The target chain's only tryptophan sits in a loop at the binding site, near a strand that the starting binder pairs with, backbone to backbone. The target is a bacterial pyruvate:ferredoxin (flavodoxin) oxidoreductase, possibly a single domain of it, and the design is a 63-residue minibinder. All structures and binding outcomes here are computed predictions, not measurements.

Target sequence: MPKKDLGLLAMTYGNIYVAKVAMGANTNQTVKAFVEAEAYPGPSLIIAYSHCIAHGINMTLGHQEQKKAVACGHWPLYRFDPRLTEQGKNPLQLDSKAPTIEFEEYAYGENRYRTLKQSKPEAAAKLIKLASNDAVKRYALMEQLANLNCDK

Starting binder: DREEAFALVQEIFPDVSPEEVELEYYDEETNIYVARLGDSLIILRRDDGNDDRFILVIILPGN

The two are predicted to dock like this:
């Protein structure tokens, strides 16, 4: 079954402030999202990138993994602020740029992909190509949504 | 207060079932709930200045 995109799902509910953040990738964007959520007169959802310590992630490299997740398009940074709609503006603000690295460069920082590469290298290559296409498409969707004109 | 944590999660995710939300901590002084939604850690803070205002932080694994 396809994974749910919790951010997209929450945005469809209307009156919820939604942000996707990665503190190790962009601290200033993260702070801005929390400040806006605290000021928002309603529920807020902040989706934060996490390294699972139980999976043996090196804390020194944790910020680099977050930067790569953002840079490859796998983890787009954004803020969805329903208050902007009242001003005639697009409520979705994309805070990360188009991918500048390949998903593969991000992927081998994650144990599940390293394990698969060792056990089934042909399957790993196929999965990486599919995931890379998905990451590019996911970022492109967010970019198109953020660029929609509110006809005013 | 367990019912309150579930109610806040349900307001953002209306299809969530009660068994998917497990309250781990509640700090009465800060009014912060720490819970799990499936495999994900969530942090809820209810604002005492606006009954409908709260912040849900969901922490997702990167992979």
């Amino acid at each position: 079954m396809p994974k749910k995109d919790l951010g997209l799902l929450a945005m469809t509910y209307g009156n919820i402030y939604v942000a996707k953040v990665a503190m190790g990738a962009n601290t200033n964007q993260t702070v801005k999202a929390f400040v806006e959520a605290e000021a928002y007169p309603g529920p807020s959802l902040i989706i934060a990138y996490s390294h699972c310590i139980a999976h043996g992630i090196n804390m020194t490299l944790g910020h680099q993994e977050q930067k790569k997740a953002v840079a490859c398009g796998h983890w787009p940074l954004y803020r969805f602020d329903p208050r902007l709609t009242e001003q005639g503006k697009n409520p979705l603000q994309l805070d990360s740029k188009a991918p500048t690295i390949e998903f593969e460069e991000y992927a081998y920082g994650e144990n599940r992909y390293r394990t698969l590469k060792q056990s089934k290298p042909e399957a790993a290559a196929k999965l990486i190509k599919l995931a890379s296409n998905d990451a590019v498409k996911r970022y492109a969707l967010m970019e198109q949504l953020a660029n929609l004109n509110c006809d005013k | 207060d367990r019912e309150e944590a579930f109610a806040l999660v349900q307001e953002i995710f209306p299809d969530v079932s009660p068994e998917e939300v497990e309250l781990e901590y509640y700090d009465e002084e800060t009014n912060i709930y720490v819970a799990r939604l499936g495999d994900s850690l969530i942090i809820l803070r209810r604002d005492d200045g606006n009954d409908d205002r709260f912040i849900l932080v969901i922490i997702l694994p990167g992979n």

Each trial makes one or more replacements in the running best, which at first is the starting binder.

## Trial 1: positions 50, 54 and 58

On the binder's fourth strand, Phe54 touches target Pro43 and Ile58 touches target Leu45 and Ile47. Binder loop residue Asn50 has no steady contact. What do Asn50 to Gln, Phe54 to Tyr and Ile58 to Asn together do to affinity?

Prediction: They lower it greatly, and the binder cannot be placed reliably. A polar Asn facing hydrophobic side chains may be costly, but this trial cannot separate the replacements.

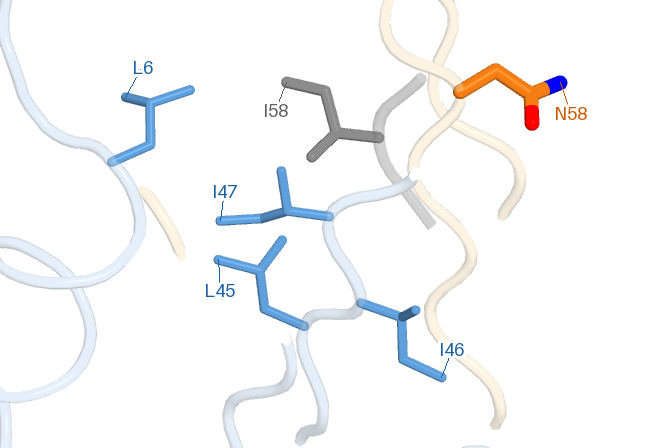
Ile58 to Asn laid onto the earlier pose, with the old side chain gray, the new one orange and target Leu6, Leu45, Ile46 and Ile47 blue. These views use one predicted model apiece and draw its polar contacts as dashes; only those that persist from model to model count as bonds in the text.

## Trial 2: position 54

Binder Phe54 rests against target Pro43 and shares a backbone hydrogen bond with target Ser44. With Phe54 to Gln, does the binder become less sticky?

Prediction: Yes, less sticky, with an uncertain placement. A flexible polar amide probably covers the proline less well than a phenyl ring does.

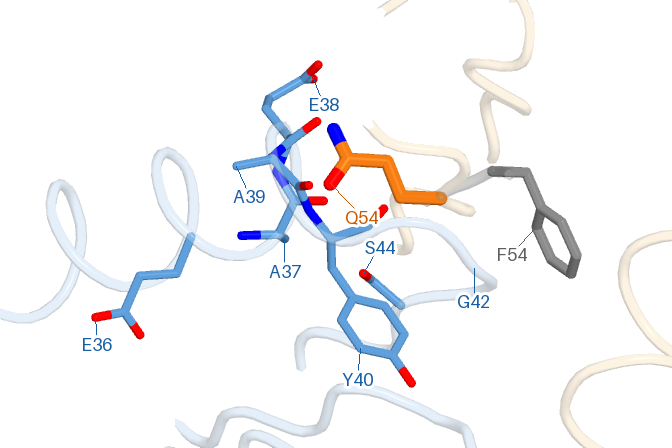
Phe54 to Gln laid onto the earlier pose, near target Glu38, Tyr40, Gly42 and Ser44.

## Trial 3: position 54

How does Phe54 to Tyr, which adds a hydroxyl to the binder ring touching target Pro43, change affinity?

Prediction: It probably lowers it, and no dependable pose emerges. An aromatic ring alone seems insufficient, perhaps because the hydroxyl adds length and polarity.

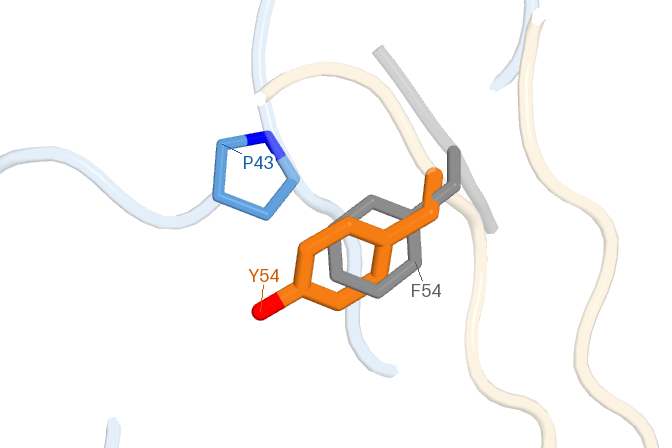
Phe54 to Tyr beside target Pro43.

## Trial 4: position 60

Binder Leu60, on the fourth strand, touches target Leu6, Ile47 and Trp75, and its backbone pairs with target Ala48 and Ser50. Is the Leu60 to Glu variant expected to keep, gain or lose binding?

Prediction: It is likely to gain binding, and it becomes the running best. Glu60 keeps these contacts except for Leu6, presumably using its carbon stem against Ile47 and Trp75. Binder Asn63 trades packing against target Arg112 for a backbone hydrogen bond to it, and binder Ile58 leaves target Ile47. The contacts do not clearly explain the gain.

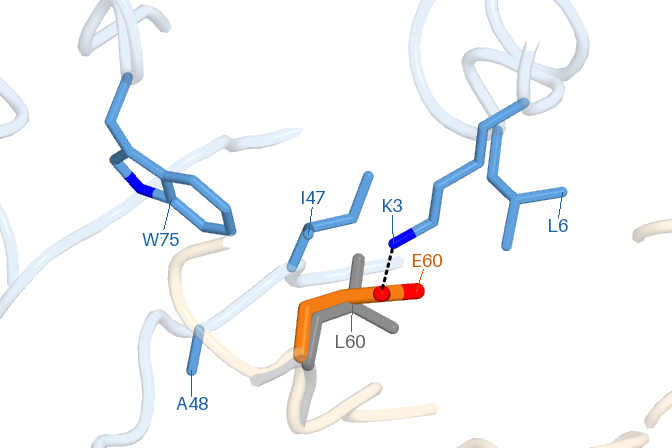
Leu60 to Glu among target Lys3, Leu6, Ile47 and Trp75.

## Trial 5: position 56

Binder Leu56 lies against target Leu45, while its backbone pairs with target Ser44 and Ile46. If the Leu56 to Gln variant were built, would it beat the running best at binding?

Prediction: Probably not; it would fall far short, with no trustworthy pose. Burying a polar amide against Leu45 plausibly unsettles the strand pairing.

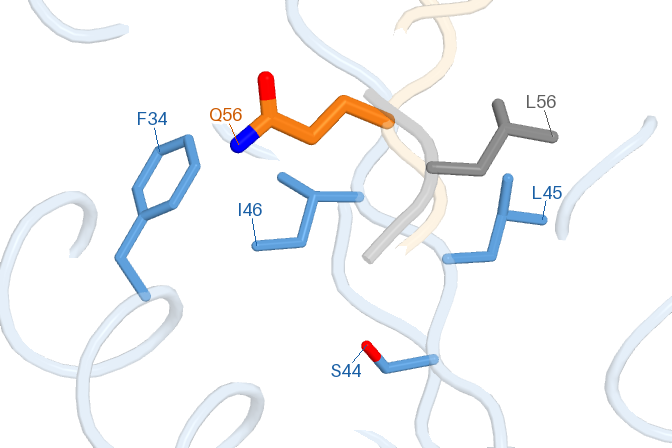
Leu56 to Gln with target Phe34, Ser44, Leu45 and Ile46.

## Trial 6: position 60

Binder Glu60 touches target Ile47 and Trp75. What does Glu60 to Tyr do to affinity?

Prediction: It lowers it. Tyr60 keeps the backbone pairing and Trp75 but meets target Tyr49 in place of Ile47. Binder Ile59 leaves target Ser50, and binder Asn63 loses its hydrogen bond to target Arg112. These neighbouring losses may matter more than the ring itself.

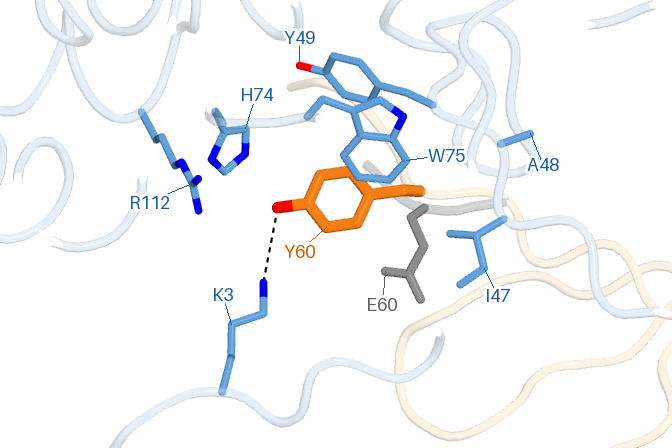
Glu60 to Tyr near target Ile47, Tyr49, Trp75 and Arg112.

## Trial 7: position 57

Binder Val57 reaches from the fourth strand to Phe34 on a target helix. With Val57 to Ala, does the binder become less sticky?

Prediction: Yes, less sticky. Ala57 only grazes target Ile46 and is probably too short to reach Phe34. Binder Glu60 also loses target Trp75, and the hydrogen bond from binder Asn63 to target Arg112 disappears.

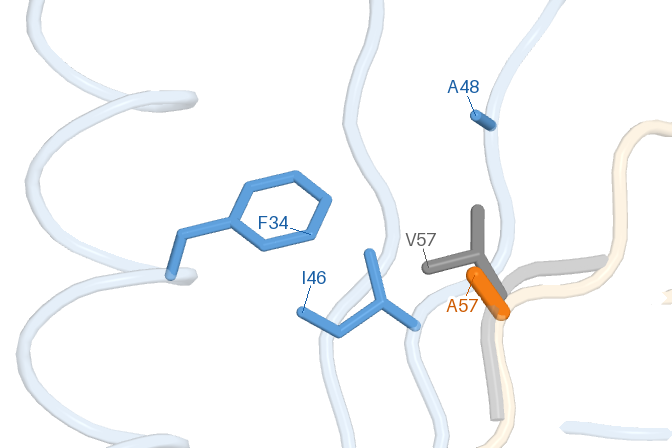
Val57 to Ala with target Phe34, Ile46 and Ala48.

## Trial 8: position 53

Binder Arg53, early in the fourth strand, only brushes the target from Glu38 through Gly42 in the running best. How does Arg53 to Lys change affinity?

Prediction: It probably raises it, and the replacement is carried forward. Lys53 hydrogen-bonds to the backbone of target Glu38, although binder Asn63 loses its bond to target Arg112. Carbonyls at the end of a helix welcome a positive group, and lysine may fit here better than arginine.

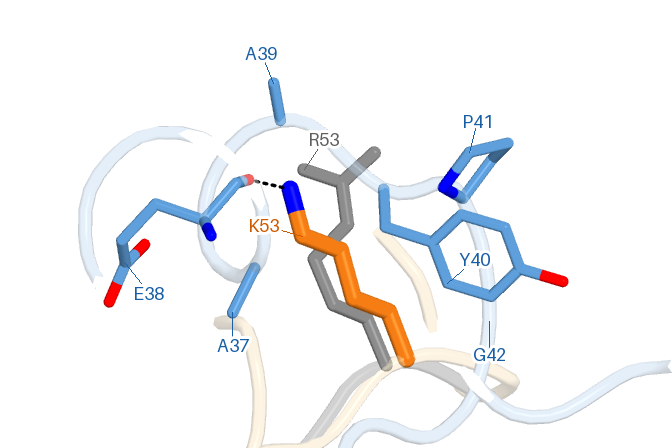
Arg53 to Lys beside target Ala37 through Gly42.

## Trial 9: positions 13, 39 and 56

In the binder's loops, Phe13 touches target Leu6 and Leu45, while Asp39 has no lasting contact. Binder Leu56 also meets Leu45. Is a variant with Phe13 to Gln, Asp39 to Asn and Leu56 to Phe expected to keep, gain or lose binding?

Prediction: It is likely to lose a great deal, and its pose is unresolved. Polarity at 13 or bulk at 56 could spoil the packing around Leu45, but neither is isolated here.

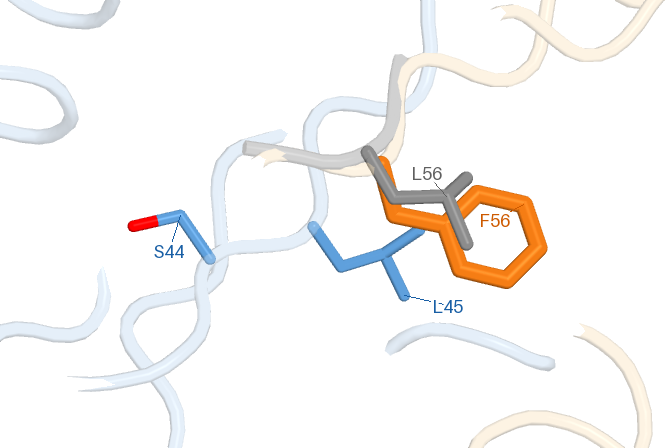
Leu56 to Phe beside target Ser44 and Leu45.

## Trial 10: position 62

The backbone of Gly62, in the binder's tail, hydrogen-bonds to target His74 and Tyr106. Would the Gly62 to Pro variant, once built, beat the running best?

Prediction: Probably not; they would be about even, so Gly stays. Pro62 exchanges those bonds for contact with target Tyr49 and Glu110, and binder Glu60 leaves target Ile47. The gains and losses seem to cancel.

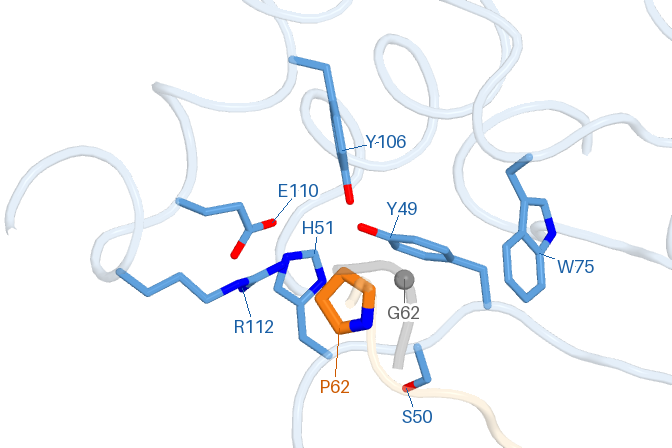
Gly62 to Pro near target Tyr49, Trp75, Tyr106 and Glu110.

## Trial 11: position 60

With Lys53 now in the binder, the Glu60 side chain touches target Ile47 but not Trp75. What does Glu60 to Tyr do to affinity in this setting?

Prediction: It leaves it about unchanged, and Glu stays. Tyr60 keeps the backbone pairing and swaps Ile47 for Trp75, while binder Gly62 loses its bonds to target His74 and Tyr106. Comparison with trial 6 suggests that this replacement's effect depends on the rest of the binder.

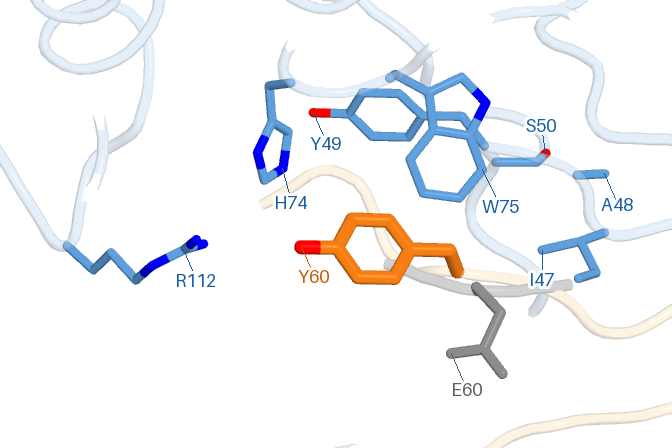
Glu60 to Tyr with target Ile47, Ser50, His74 and Trp75.

## Trial 12: position 45

Arg45, on the binder's third strand, forms a salt bridge with target Glu38. With Arg45 to Asn, does the binder become less sticky?

Prediction: Yes, less sticky. Asn45 makes no steady contact with the target. It is short and neutral, so the missing charge pair is the likely cause.

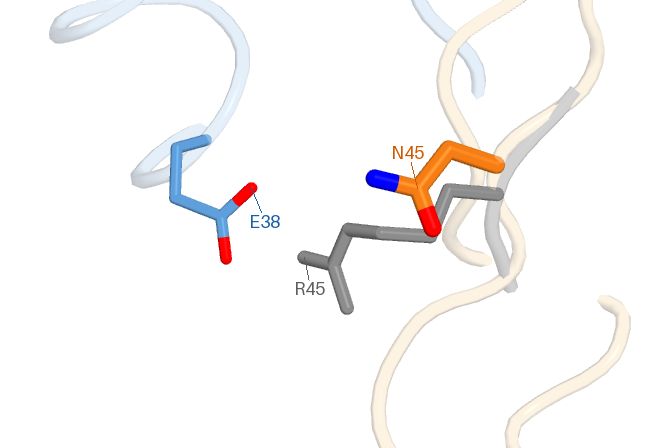
Arg45 to Asn opposite target Glu38.

## Trial 13: position 53

Binder Lys53 donates a hydrogen bond to the backbone of target Glu38. How does Lys53 to Glu change affinity?

Prediction: It probably lowers it sharply, leaving no convincing pose. A carboxylate cannot donate that bond, and it is probably repelled by Glu38 and the nearby carbonyls.

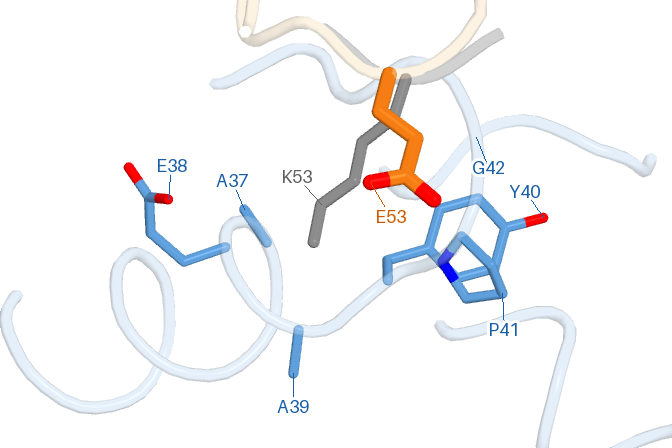
Lys53 to Glu beside target Ala37 through Gly42.

## Trial 14: position 13

Binder Phe13 nestles against target Leu6 and Leu45. Is the Phe13 to Arg variant expected to keep, gain or lose binding?

Prediction: It is likely to lose binding heavily. Arg13 retains only Leu6, binder Ile12 loses target Ile16 and Leu45, and binder Pro14 loses target Tyr13. New contacts from binder Lys53 to target Ala37, Tyr40 and Gly42 do not compensate. The charge at 13 appears to loosen the whole hydrophobic patch.

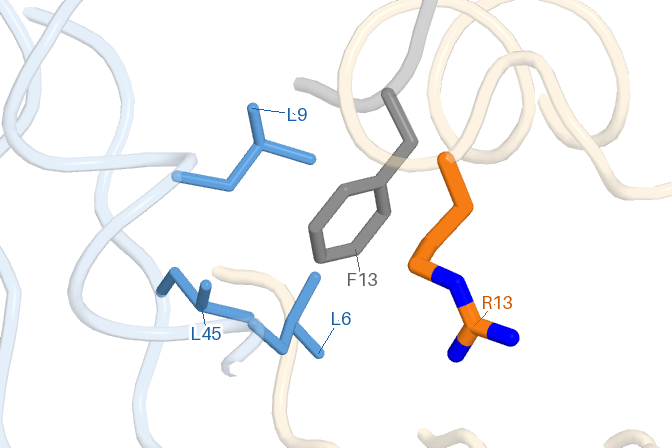
Phe13 to Arg with target Leu6, Leu9 and Leu45.

## Trial 15: positions 13, 41 and 54

Binder Phe13 touches target Leu6 and Leu45, binder Leu41 on the third strand skims target Ile53, and binder Phe54 covers target Pro43. Would a variant built with Phe13 to Leu, Leu41 to Ile and Phe54 to Met beat the running best?

Prediction: Probably not; it would fall far short. Leu13 loses Leu45, and Met54 loses Pro43 while keeping its backbone bond. Ile41 settles against target Ile53, and binder Lys53 gains bonds to the backbone of target Ala37 and Tyr40. Losing the rings probably outweighs these gains, though each replacement's share is unknown.

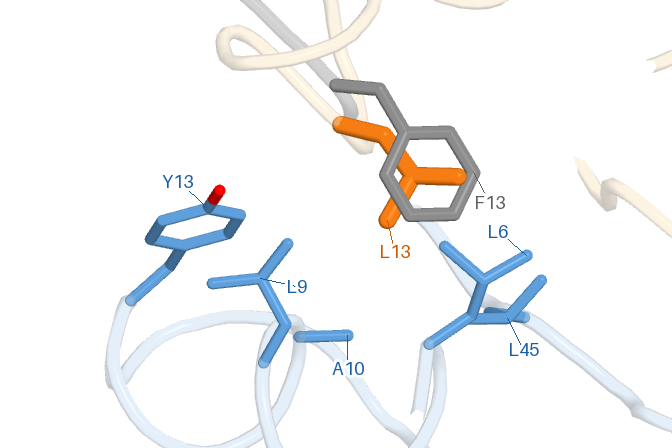
Phe13 to Leu among target Leu6, Leu9, Ala10, Tyr13 and Leu45.

## Trial 16: position 59

Binder Ile59, on the fourth strand, touches target Ser50. What does Ile59 to Phe do to affinity?

Prediction: It raises it, giving a new running best. Phe59 lies against target Ala48, binder Ile58 shifts from target Leu45 to Ile47, and binder Glu60 gains target Leu6. The larger side chain may seat this end of the strand more snugly.

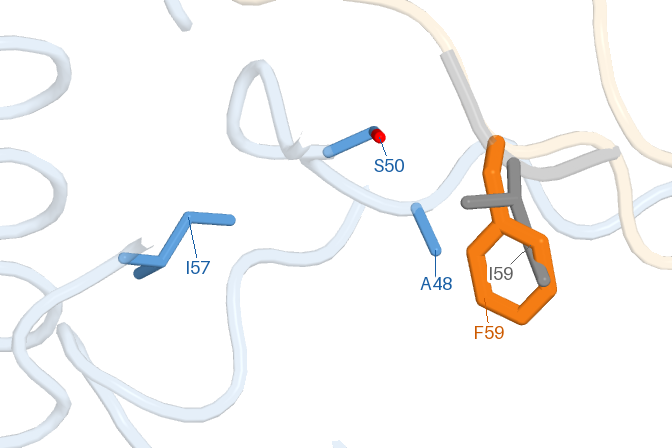
Ile59 to Phe with target Ala48, Ser50 and Ile57.

## Trial 17: positions 40, 56 and 62

Binder Ser40, on the third strand, has no steady contact. Binder Leu56 touches target Leu45, and binder Gly62 bonds to target His74 and Tyr106. With Ser40 to Asn, Leu56 to Met and Gly62 to Pro, does the binder become less sticky?

Prediction: No, it becomes stickier, and all three replacements are kept. Asn40 stays uninvolved, while Met56 preserves the Leu45 contact and backbone pairing. Pro62 keeps the His74 bond, loses Tyr106 and meets target Tyr49 and Trp75. Binder Phe13 gains target Leu9, and binder Glu60 loses target Leu6. The added packing may help, but Pro62 alone makes little difference in trial 10, and no single replacement can be credited.

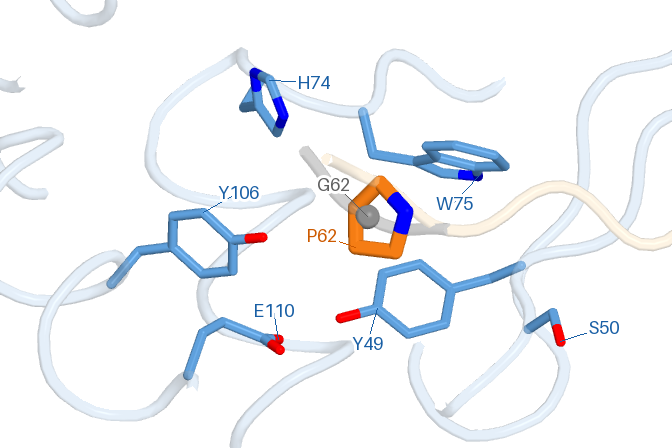
Gly62 to Pro with target Tyr49, His74, Trp75 and Tyr106.

## The overall best

The design from trial 17 is the overall best: DREEAFALVQEIFPDVSPEEVELEYYDEETNIYVARLGDNLIILRRDDGNDDKFIMVIFEPPN

It carries Ser40 to Asn, Arg53 to Lys, Leu56 to Met, Ile59 to Phe, Leu60 to Glu and Gly62 to Pro. It is predicted to bind far better than the starting binder, and its interface is modelled with confidence.

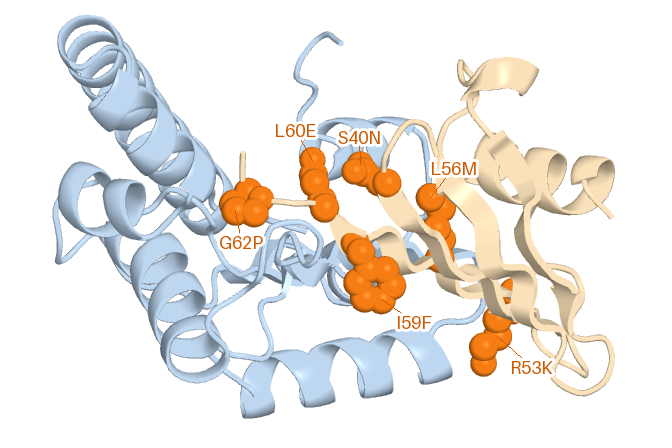
The whole final complex, with the target pale blue, the binder pale orange and side chains that differ from the start as orange spheres.

## What does this target want from a binder?

The predictions favor a strand whose positions 54, 56, 58 and 60 pair with the target backbone from Ser44 to Ser50. Along it they favor Phe at 54 against target Pro43, Leu or Met at 56 against target Leu45, Val over Ala at 57, and Phe over Ile at 59. A hydrophobic residue also seems suitable at 58, though that position is never tested alone. At 60, Glu is favored over Leu, and Tyr at best matches Glu.

Beside the strand, they favor binder Phe13, flanked by Ile12 and Pro14, on the target's hydrophobic patch. Near target Glu38 they favor positive charge, with binder Arg45 meeting its side chain and binder Lys53 its backbone. Binder position 62 accepts Gly or Pro.

The predictions argue against polar or charged side chains at binder positions 13, 54 and 56, against giving up the salt bridge at 45, and strongly against a negative charge at 53.